How does an antibody grip a surface where greasy and polar side chains lie side by side? Our target, a STAS domain-containing protein from Pseudomonas, posed that problem at a largely helical site, where leucines and isoleucines sat among serines, a glutamine and charged groups. Burying hydrocarbon generally pays, but burying a polar group costs it its hydrogen bonds to water.

The target sequence: MSEIHSREEAGRFIAAVQGELNIYSAAQLKDELLAVLGGHQQLDIDLGGVEDFDSSGVQILLMLKREAQRQGRSLTFTQHAPSVREVLDLLNLVAELGDPLVIPLDAAGDRP

The starting antibody Fv: VH: QVQLQQSGAELVKPGASVKLSCKASGYDFKYDFMNWVRQRPEQGLEWIGWILPYTGVAQYNEKFKGKATLTTDTSSSTAYMQLSRLTSEDSAVYFCAREEFLLYLSYWGQGTLVTVSA VL: DIVMTQSPATLSVTPGDRVSLSCRASQSIRINLHWYQQKSHESPRLLIKYASTLASGIPSRFSGSGSGSDFTLSINSVEPEDVGVYYCQNMKLLTSTFGAGTKLELK

A model of the two together, with the target as the first chain:
């Protein structure tokens, strides 16, 4: 079971994902998150409530990032639950999809 | 129209290495996982692993760690698999297959026959 | 590791028959089960995704059912071009497992 709960804080629009972000929820969550992205120039996606996450979830996050870049929109993933962090670490995707608040300074400072 | 065009048949000696290619067209190559599957003569399908071209990160079936190495060249939309230290047990058809959004292999290449013979 | 068991190993049929092919997982995989067809000397083709959703371009005589650990591929009226081997697959983040296949042949 998966839900998206939207809120606004300090002028930022936030979509919080609760529950599964995996093969069973992927098609519905893809459509819902794309709709939210299309309605806002700036969007934070809060992953703190994600209880189960797999490669379908990764593909959704990558697709959202690509679409935001194509449309010139601001998209940030935040508050990564342990389930999300484990998968991103295993797939070496922290630099691309990780929480900006926990990205090591050394990794960010070493970029060319 | 999605197409995966694989390189031609290989005849090699035991102990050698080969590098197989899979050229993709008709979709955005770097954002979908590319899978590789082995089929030995008169046997079923065995998953080798996948690679995500966007990052170059690959995952392997434990059986193929040390045997297979997956890479990509995003500028040419081509995935590669190198098979090392070949033996007769590696003689097979090797398929590349696109993993579309939802964890299934929606499009397959035509396969590359590798024959390892003394 | 999940083991996918297909039965029967071979199924001989007459055109027009309704047939069912079985795939059983060693543990629950919910609906994370896909079916492929491989004709002689061809690459596999996706038939059914997520246990029951027909893939694009696949004839409606094919259908899939099941959830959990027991799955069925059905062909409601077999045609001669349906001869081939049918594989079920469970795919997870770090692993993918195919069944051994069911060969469908004409009598």
């Amino acid at each position: 079971m998966s839900e998206i709960h939207s809120r606004e804080e300090a002028g930022r629009f936030i979509a919080a994902v609760q529950g599964e972000l995996n093969i069973y929820s992927a098609a519905q969550l893809k459509d819902e998150l794309l709709a939210v992205l299309g309605g806002h120039q700036q969007l934070d996606i809060d992953l703190g409530g994600v209880e189960d996450f797999d490669s379908s979830g990764v593909q959704i996050l990558l697709m959202l990032k690509r679409e935001a870049q194509r449309q010139g929109r601001s998209l940030t993933f935040t508050q990564h639950a342990p389930s999300v962090r484990e998968v991103l670490d295993l797939l070496n995707l922290v630099a691309e999809l990780g929480d900006p608040l926990v990205i090591p300074l050394d990794a960010a400072g070493d970029r060319p | 129209q999605v197409q995966l065009q694989q390189s031609g048949a290989e005849l090699v000696k035991p102990g050698a290495s080969v590098k197989l290619s899979c050229k993709a067209s008709g979709y955005d190559f770097k954002y979908d996982f590319m899978n590789w599957v082995r089929q030995r003569p008169e046997q079923g399908l065995e998953w080798i692993g996948w690679i995500l071209p966007y990052t170059g990160v690959a995952q392997y079936n434990e059986k193929f760690k040390g045997k297979a190495t997956l890479t990509t060249d995003t500028s040419s939309s081509t995935a590669y698999m190198q098979l090392s230290r070949l033996t007769s047990e590696d003689s097979a058809v090797y398929f590349c297959a696109r993993e579309e959004f939802l964890l299934y292999l929606s499009y397959w290449g035509q396969g590359t026959l590798v024959t390892v013979s003394a | 590791d999940i083991v996918m068991t297909q039965s029967p190993a071979t199924l001989s049929v007459t055109p027009g028959d309704r047939v069912s092919l079985s795939c059983r997982a060693s543990q629950s995989i919910r609906i994370n089960l896909h079916w492929y067809q491989q004709k002689s000397h061809e690459s596999p083709r996706l038939l059914i995704k997520y246990a029951s959703t027909l893939a694009s371009g696949i004839p409606s005589r094919f259908s899939g059912s099941g959830s959990g650990s027991d799955f069925t591929l059905s062909i409601n009226s077999v045609e001669p071009e349906d001869v081939g081997v049918y594989y079920c697959q469970n795919m997870k983040l770090l692993t993918s497992t195919f069944g051994a296949g069911t060969k469908l042949e004409l009598k």

Every structure and binding outcome here was predicted by computation, not measured. Numbering runs sequentially along each chain, and I'll call the binder's residues heavy or light.

## Variant 1

We began with heavy F101Y in CDR-H3, where phenylalanine lay against target Ala26, Lys30, Gln59 and Ile60. The short version: predicted binding was far worse. No reliable pose emerged, so contacts could not explain the cost of one hydroxyl.

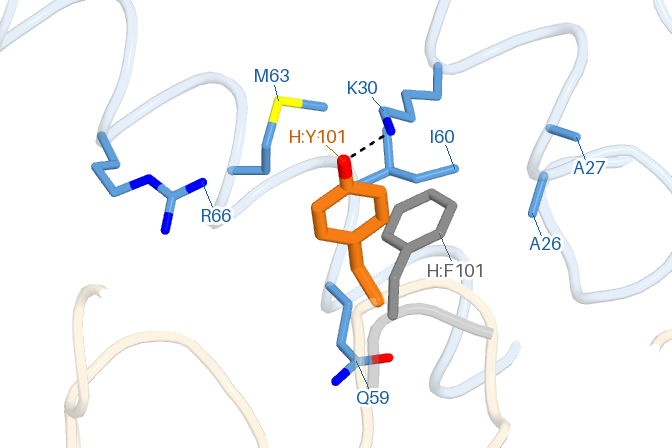
Heavy F101Y near target Ala26, Lys30, Gln59 and Ile60, with the old side chain gray, the new one orange and target residues blue. Dashes in these pictures mark polar contacts in a single prediction; some don't hold up in repeat predictions, and the text doesn't count them.

## Variant 2

Next came heavy L52D/F101V/L102H. Besides that phenylalanine, it replaced Leu52, which touched target Leu62 and Leu93, and Leu102, which touched target Ala26. The trio seemed to diminish modelled affinity sharply. The binder could not be placed with confidence, perhaps because so much nonpolar surface was gone.

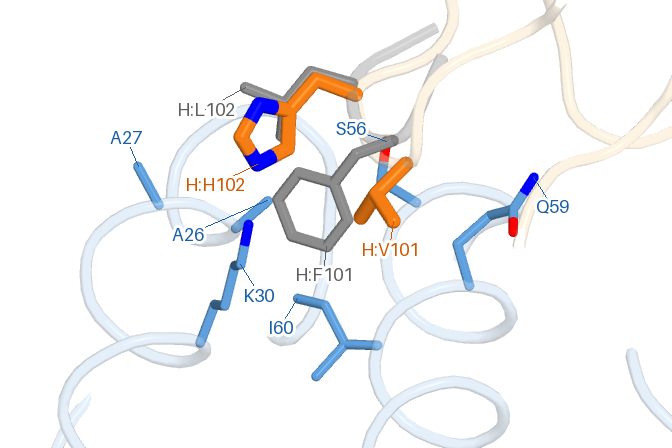
Heavy F101V/L102H beside target Ala26, Lys30 and Gln59.

## Variant 3

In heavy D32W/E99Q/F101Y, the tyrosine returned with two companions. Asp32 in CDR-H1 had no steady contact, and Glu99 in CDR-H3 grazed target Ser55 and Gln59. Under these replacements, computed affinity moved upward, and this design replaced the start as our reference, the best so far.

Heavy Tyr101 traded target Ile60 for Met63 and made a backbone hydrogen bond to target Ser56, while heavy Trp32 and Gln99 only brushed the surface. Since tyrosine alone had failed, its companions presumably changed its setting, through added bulk or the removal of two negative charges.

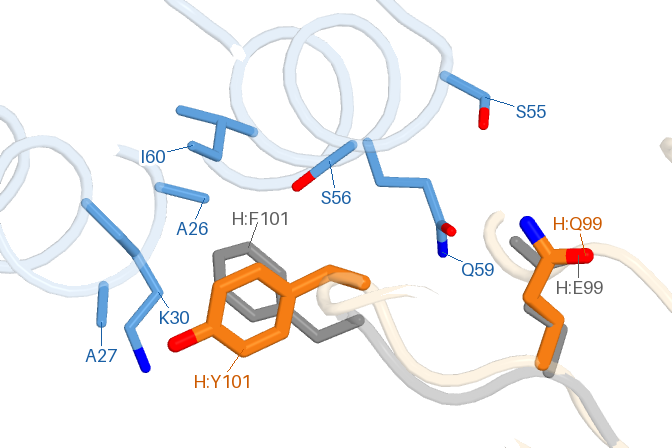
Heavy E99Q/F101Y with target Lys30, Ser55, Ser56 and Gln59.

## Variant 4

Heavy Y54W altered CDR-H2, where tyrosine touched target Leu62, Leu93 and Glu96, hydrogen-bonding to the last. In short, the prediction was worse binding. Tryptophan reached target Lys65 but lost Leu93 and the hydrogen bond. The larger ring may have fitted poorly against the leucines.

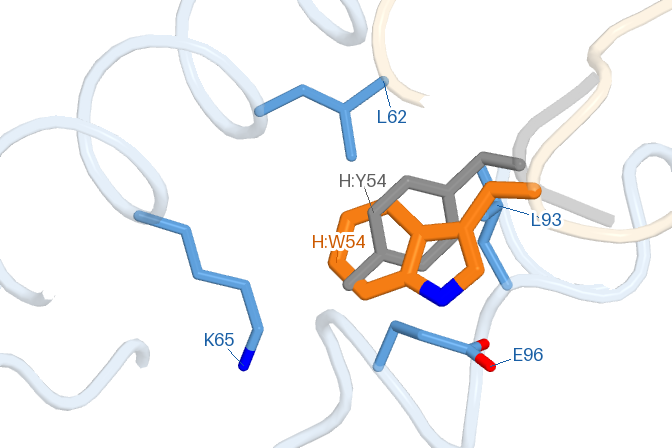
Heavy Y54W among target Leu62, Lys65, Leu93 and Glu96.

## Variant 5

Heavy L103W replaced a CDR-H3 leucine resting on target Ile23, Ser55 and Ser56. It appeared to reduce predicted affinity. Tryptophan gained target Asp54 and a hydrogen bond to Ser55 but left Ser56, suggesting that new contacts did not compensate for a poorer fit.

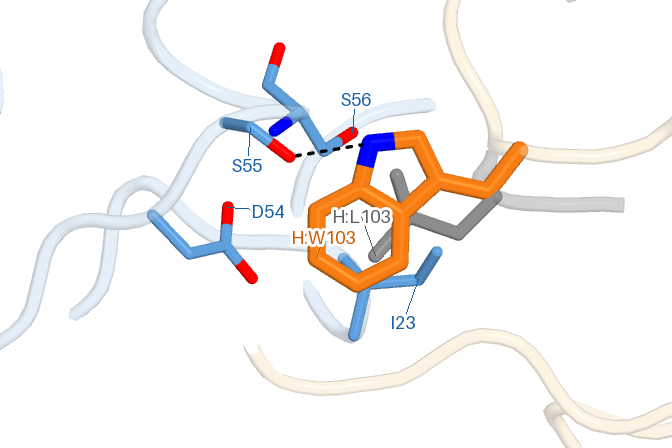
Heavy L103W against target Ile23, Asp54, Ser55 and Ser56.

## Variant 6

Heavy Y101G came with light Y50D. The heavy tyrosine lay against target Ala26, Lys30, Gln59 and Met63, and the light one, in CDR-L2, against target Ile23. Expected affinity dropped steeply. No dependable pose remained, plausibly because two contacting rings had vanished together.

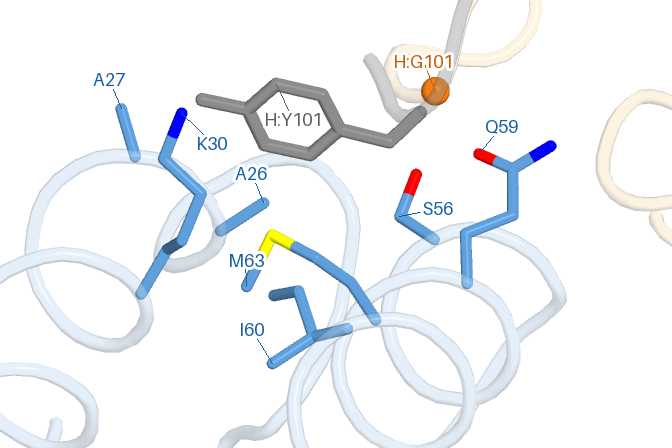
Heavy Y101G facing target Ala26, Lys30, Gln59 and Met63.

## Variant 7

Heavy W32Q replaced the tryptophan that skimmed target Gln59. The computed verdict was far worse binding. Glutamine hydrogen-bonded to that same residue, but heavy Tyr101 lost target Met63. The tryptophan may therefore have worked indirectly, by holding the tyrosine in place.

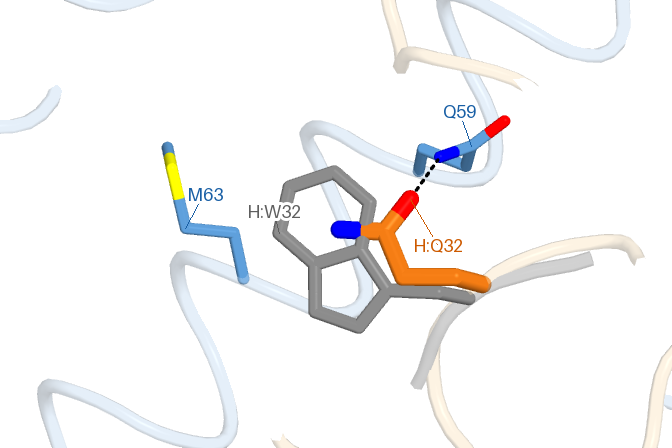
Heavy W32Q with target Gln59 and Met63.

## Variant 8

Heavy Y31F/L102W was paired with light L93I. On the target, heavy Tyr31 touched Leu62 and Arg66, heavy Leu102 touched Ala26 and Ala27, and light Leu93 touched Ser55, Val87 and Leu90. The set seemed to weaken modelled affinity greatly. With three changes and no trustworthy pose, none could be singled out.

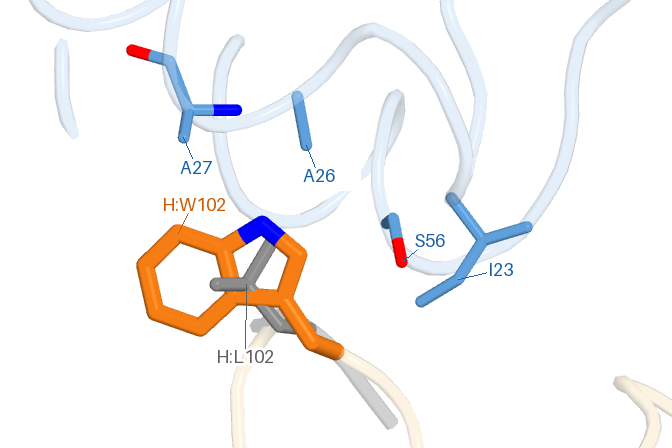
Heavy L102W near target Ile23, Ala26, Ala27 and Ser56.

## Variant 9

Heavy Y101N put a small amide in place of the ring spanning target Ala26, Lys30, Gln59 and Met63. Under this replacement, predicted affinity fell a long way. There was no convincing pose, and asparagine was probably too short and polar to bridge those residues.

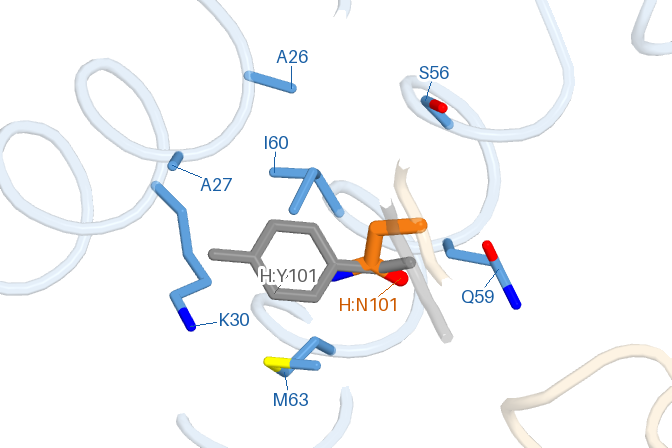
Heavy Y101N beside target Ala26, Lys30, Gln59 and Met63.

## Variant 10

Heavy V57K/Y101D and light N32F changed that same ring, a CDR-H2 valine on target Leu91, and a CDR-L1 asparagine on target Ile23. In brief, much poorer binding was predicted. The pose was uncertain, though placing charges beside nonpolar surface was a plausible cost.

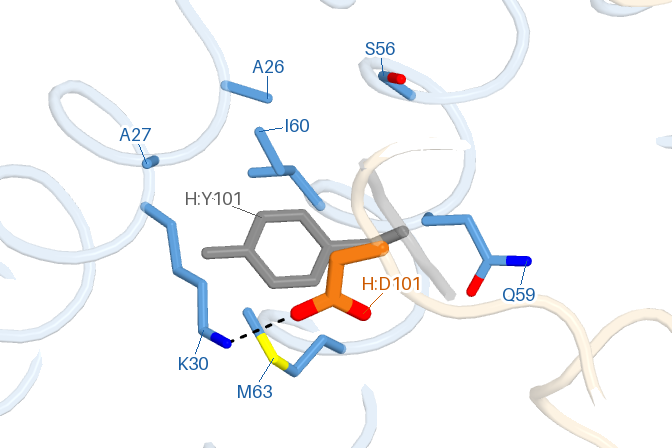
Heavy Y101D near target Lys30, Gln59, Ile60 and Met63.

## Variant 11

Heavy Y101F removed only the hydroxyl from the ring on target Ala26, Lys30, Gln59 and Met63. This seemed to diminish computed affinity. Phenylalanine kept the backbone hydrogen bond but exchanged target Ala26 for Ile60. With heavy Trp32 and Gln99 present, the original preference had reversed, perhaps because tyrosine now sat better.

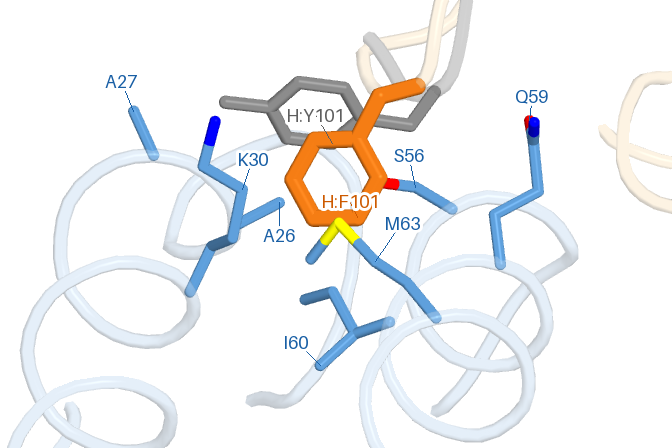
Heavy Y101F with target Ala26, Ser56, Ile60 and Met63.

## Variant 12

Heavy T55A arrived with light L93F. The CDR-H2 threonine hydrogen-bonded to the backbone of target Leu91 and touched target Asn92 and Leu93, while the CDR-L3 leucine met target Ser55, Val87 and Leu90. Modelled affinity rose substantially, and this became the reference.

Alanine gave up the hydrogen bond but stayed on target Leu93. Phenylalanine kept the leucine's partners and added target Asp54 and Leu91. Fuller coverage of this mostly nonpolar patch may have helped, although neither replacement was tried alone.

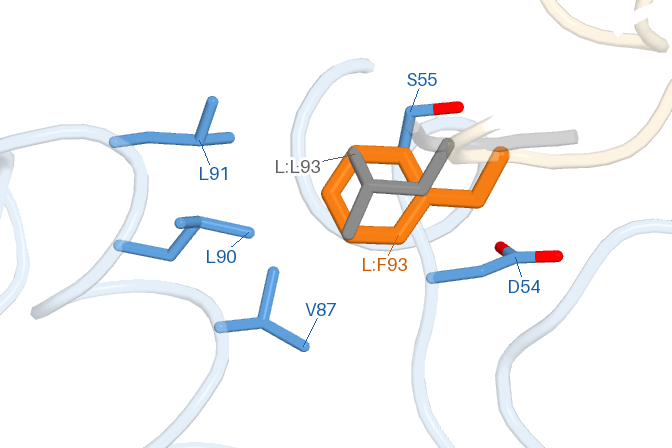
Light L93F against target Asp54, Ser55, Val87, Leu90 and Leu91.

## Variant 13

Heavy Y54L revisited the tyrosine that lay on target Leu62 and Leu93 and hydrogen-bonded to Glu96. The short version: better predicted binding, and a new reference. Leucine kept both target leucines and let the glutamate go. Taken with the tryptophan result, this suggested that compact nonpolar packing mattered more than the hydrogen bond.

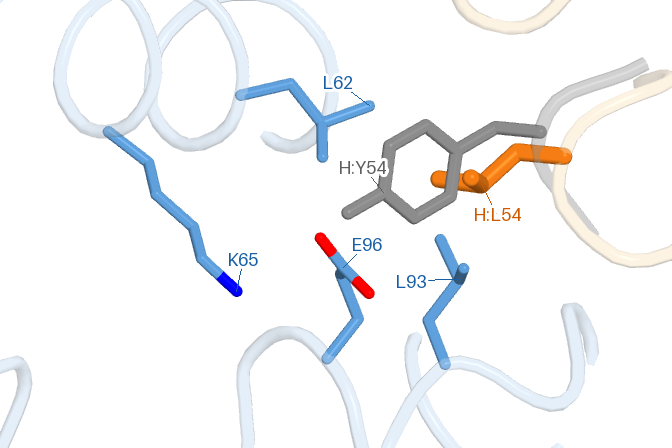
Heavy Y54L among target Leu62, Lys65, Leu93 and Glu96.

## Variant 14

Heavy Y31F/Y101N was combined with light F93L. The old residues' target partners included, respectively, Leu62 and Arg66, Lys30 and Met63, and Val87 and Leu91. The combination appeared to cut expected affinity severely. No credible pose emerged, echoing what heavy Y101N had done alone.

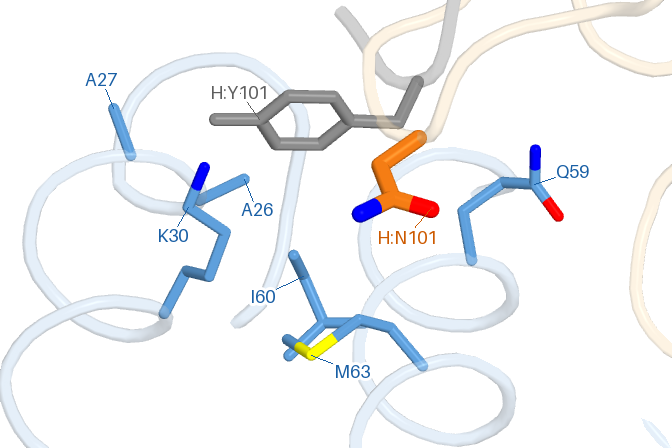
Heavy Y101N facing target Ala26, Ala27, Lys30 and Met63.

## Variant 15

Heavy Y101F was tried again, with the tyrosine now touching target Ala27 as well as Ala26, Lys30, Gln59 and Met63. Predicted affinity moved downward. Phenylalanine lost both alanines and the methionine, and heavy Trp32 also lost target Met63. The two aromatic residues may have depended on each other for position.

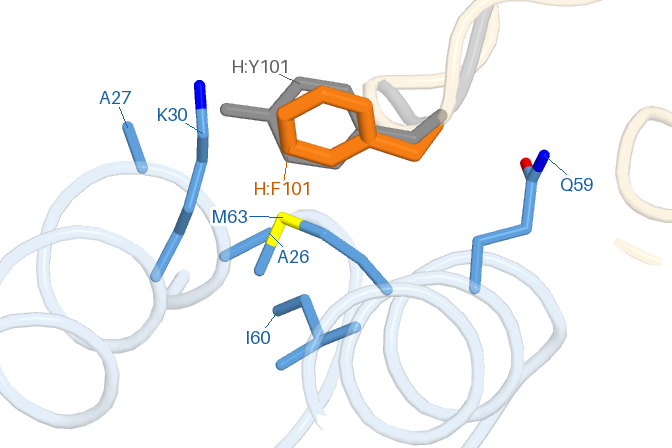
Heavy Y101F beside target Ala26, Ala27, Gln59 and Met63.

## What this target asked of a binder

The best design was variant 13, carrying heavy D32W/Y54L/T55A/E99Q/F101Y and light L93F. It had a confidently modelled interface and was predicted to bind far better than the start.

Its sequence: VH: QVQLQQSGAELVKPGASVKLSCKASGYDFKYWFMNWVRQRPEQGLEWIGWILPLAGVAQYNEKFKGKATLTTDTSSSTAYMQLSRLTSEDSAVYFCARQEYLLYLSYWGQGTLVTVSA VL: DIVMTQSPATLSVTPGDRVSLSCRASQSIRINLHWYQQKSHESPRLLIKYASTLASGIPSRFSGSGSGSDFTLSINSVEPEDVGVYYCQNMKFLTSTFGAGTKLELK

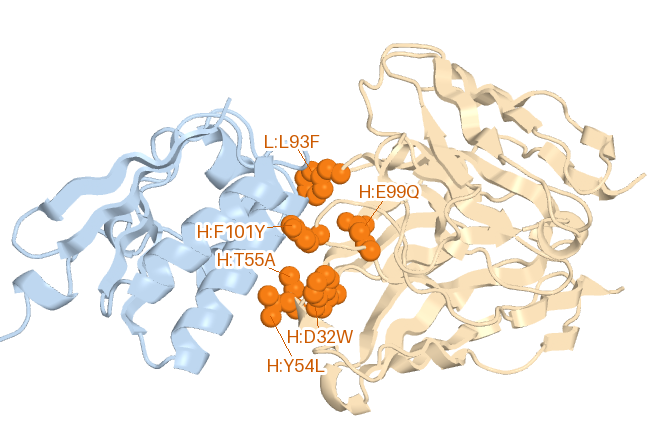
The final complex, with the target pale blue, the binder pale orange and side chains that differ from the start as orange spheres.

The predictions favored tyrosine at heavy 101, spanning target Ala26, Ala27, Lys30, Gln59 and Met63, but only in the company of heavy Trp32 and Gln99. They favored leucine at heavy 54, against target Leu62 and Leu93, and at heavy 103, against target Ile23 and Ser56. Light Phe93, covering target Val87, Leu90 and Leu91, was favored together with a small alanine at heavy 55. Heavy Asp28 formed a salt bridge with target Arg66, and heavy Phe33 and Trp50 met target Leu91, though none of these three was varied.

The predictions argued against small or charged residues at heavy 101, glutamine at heavy 32, and tryptophan at heavy 54 or 103. Overall, they favored well-fitted rings and nonpolar side chains over hydrogen bonds gained at the expense of packing.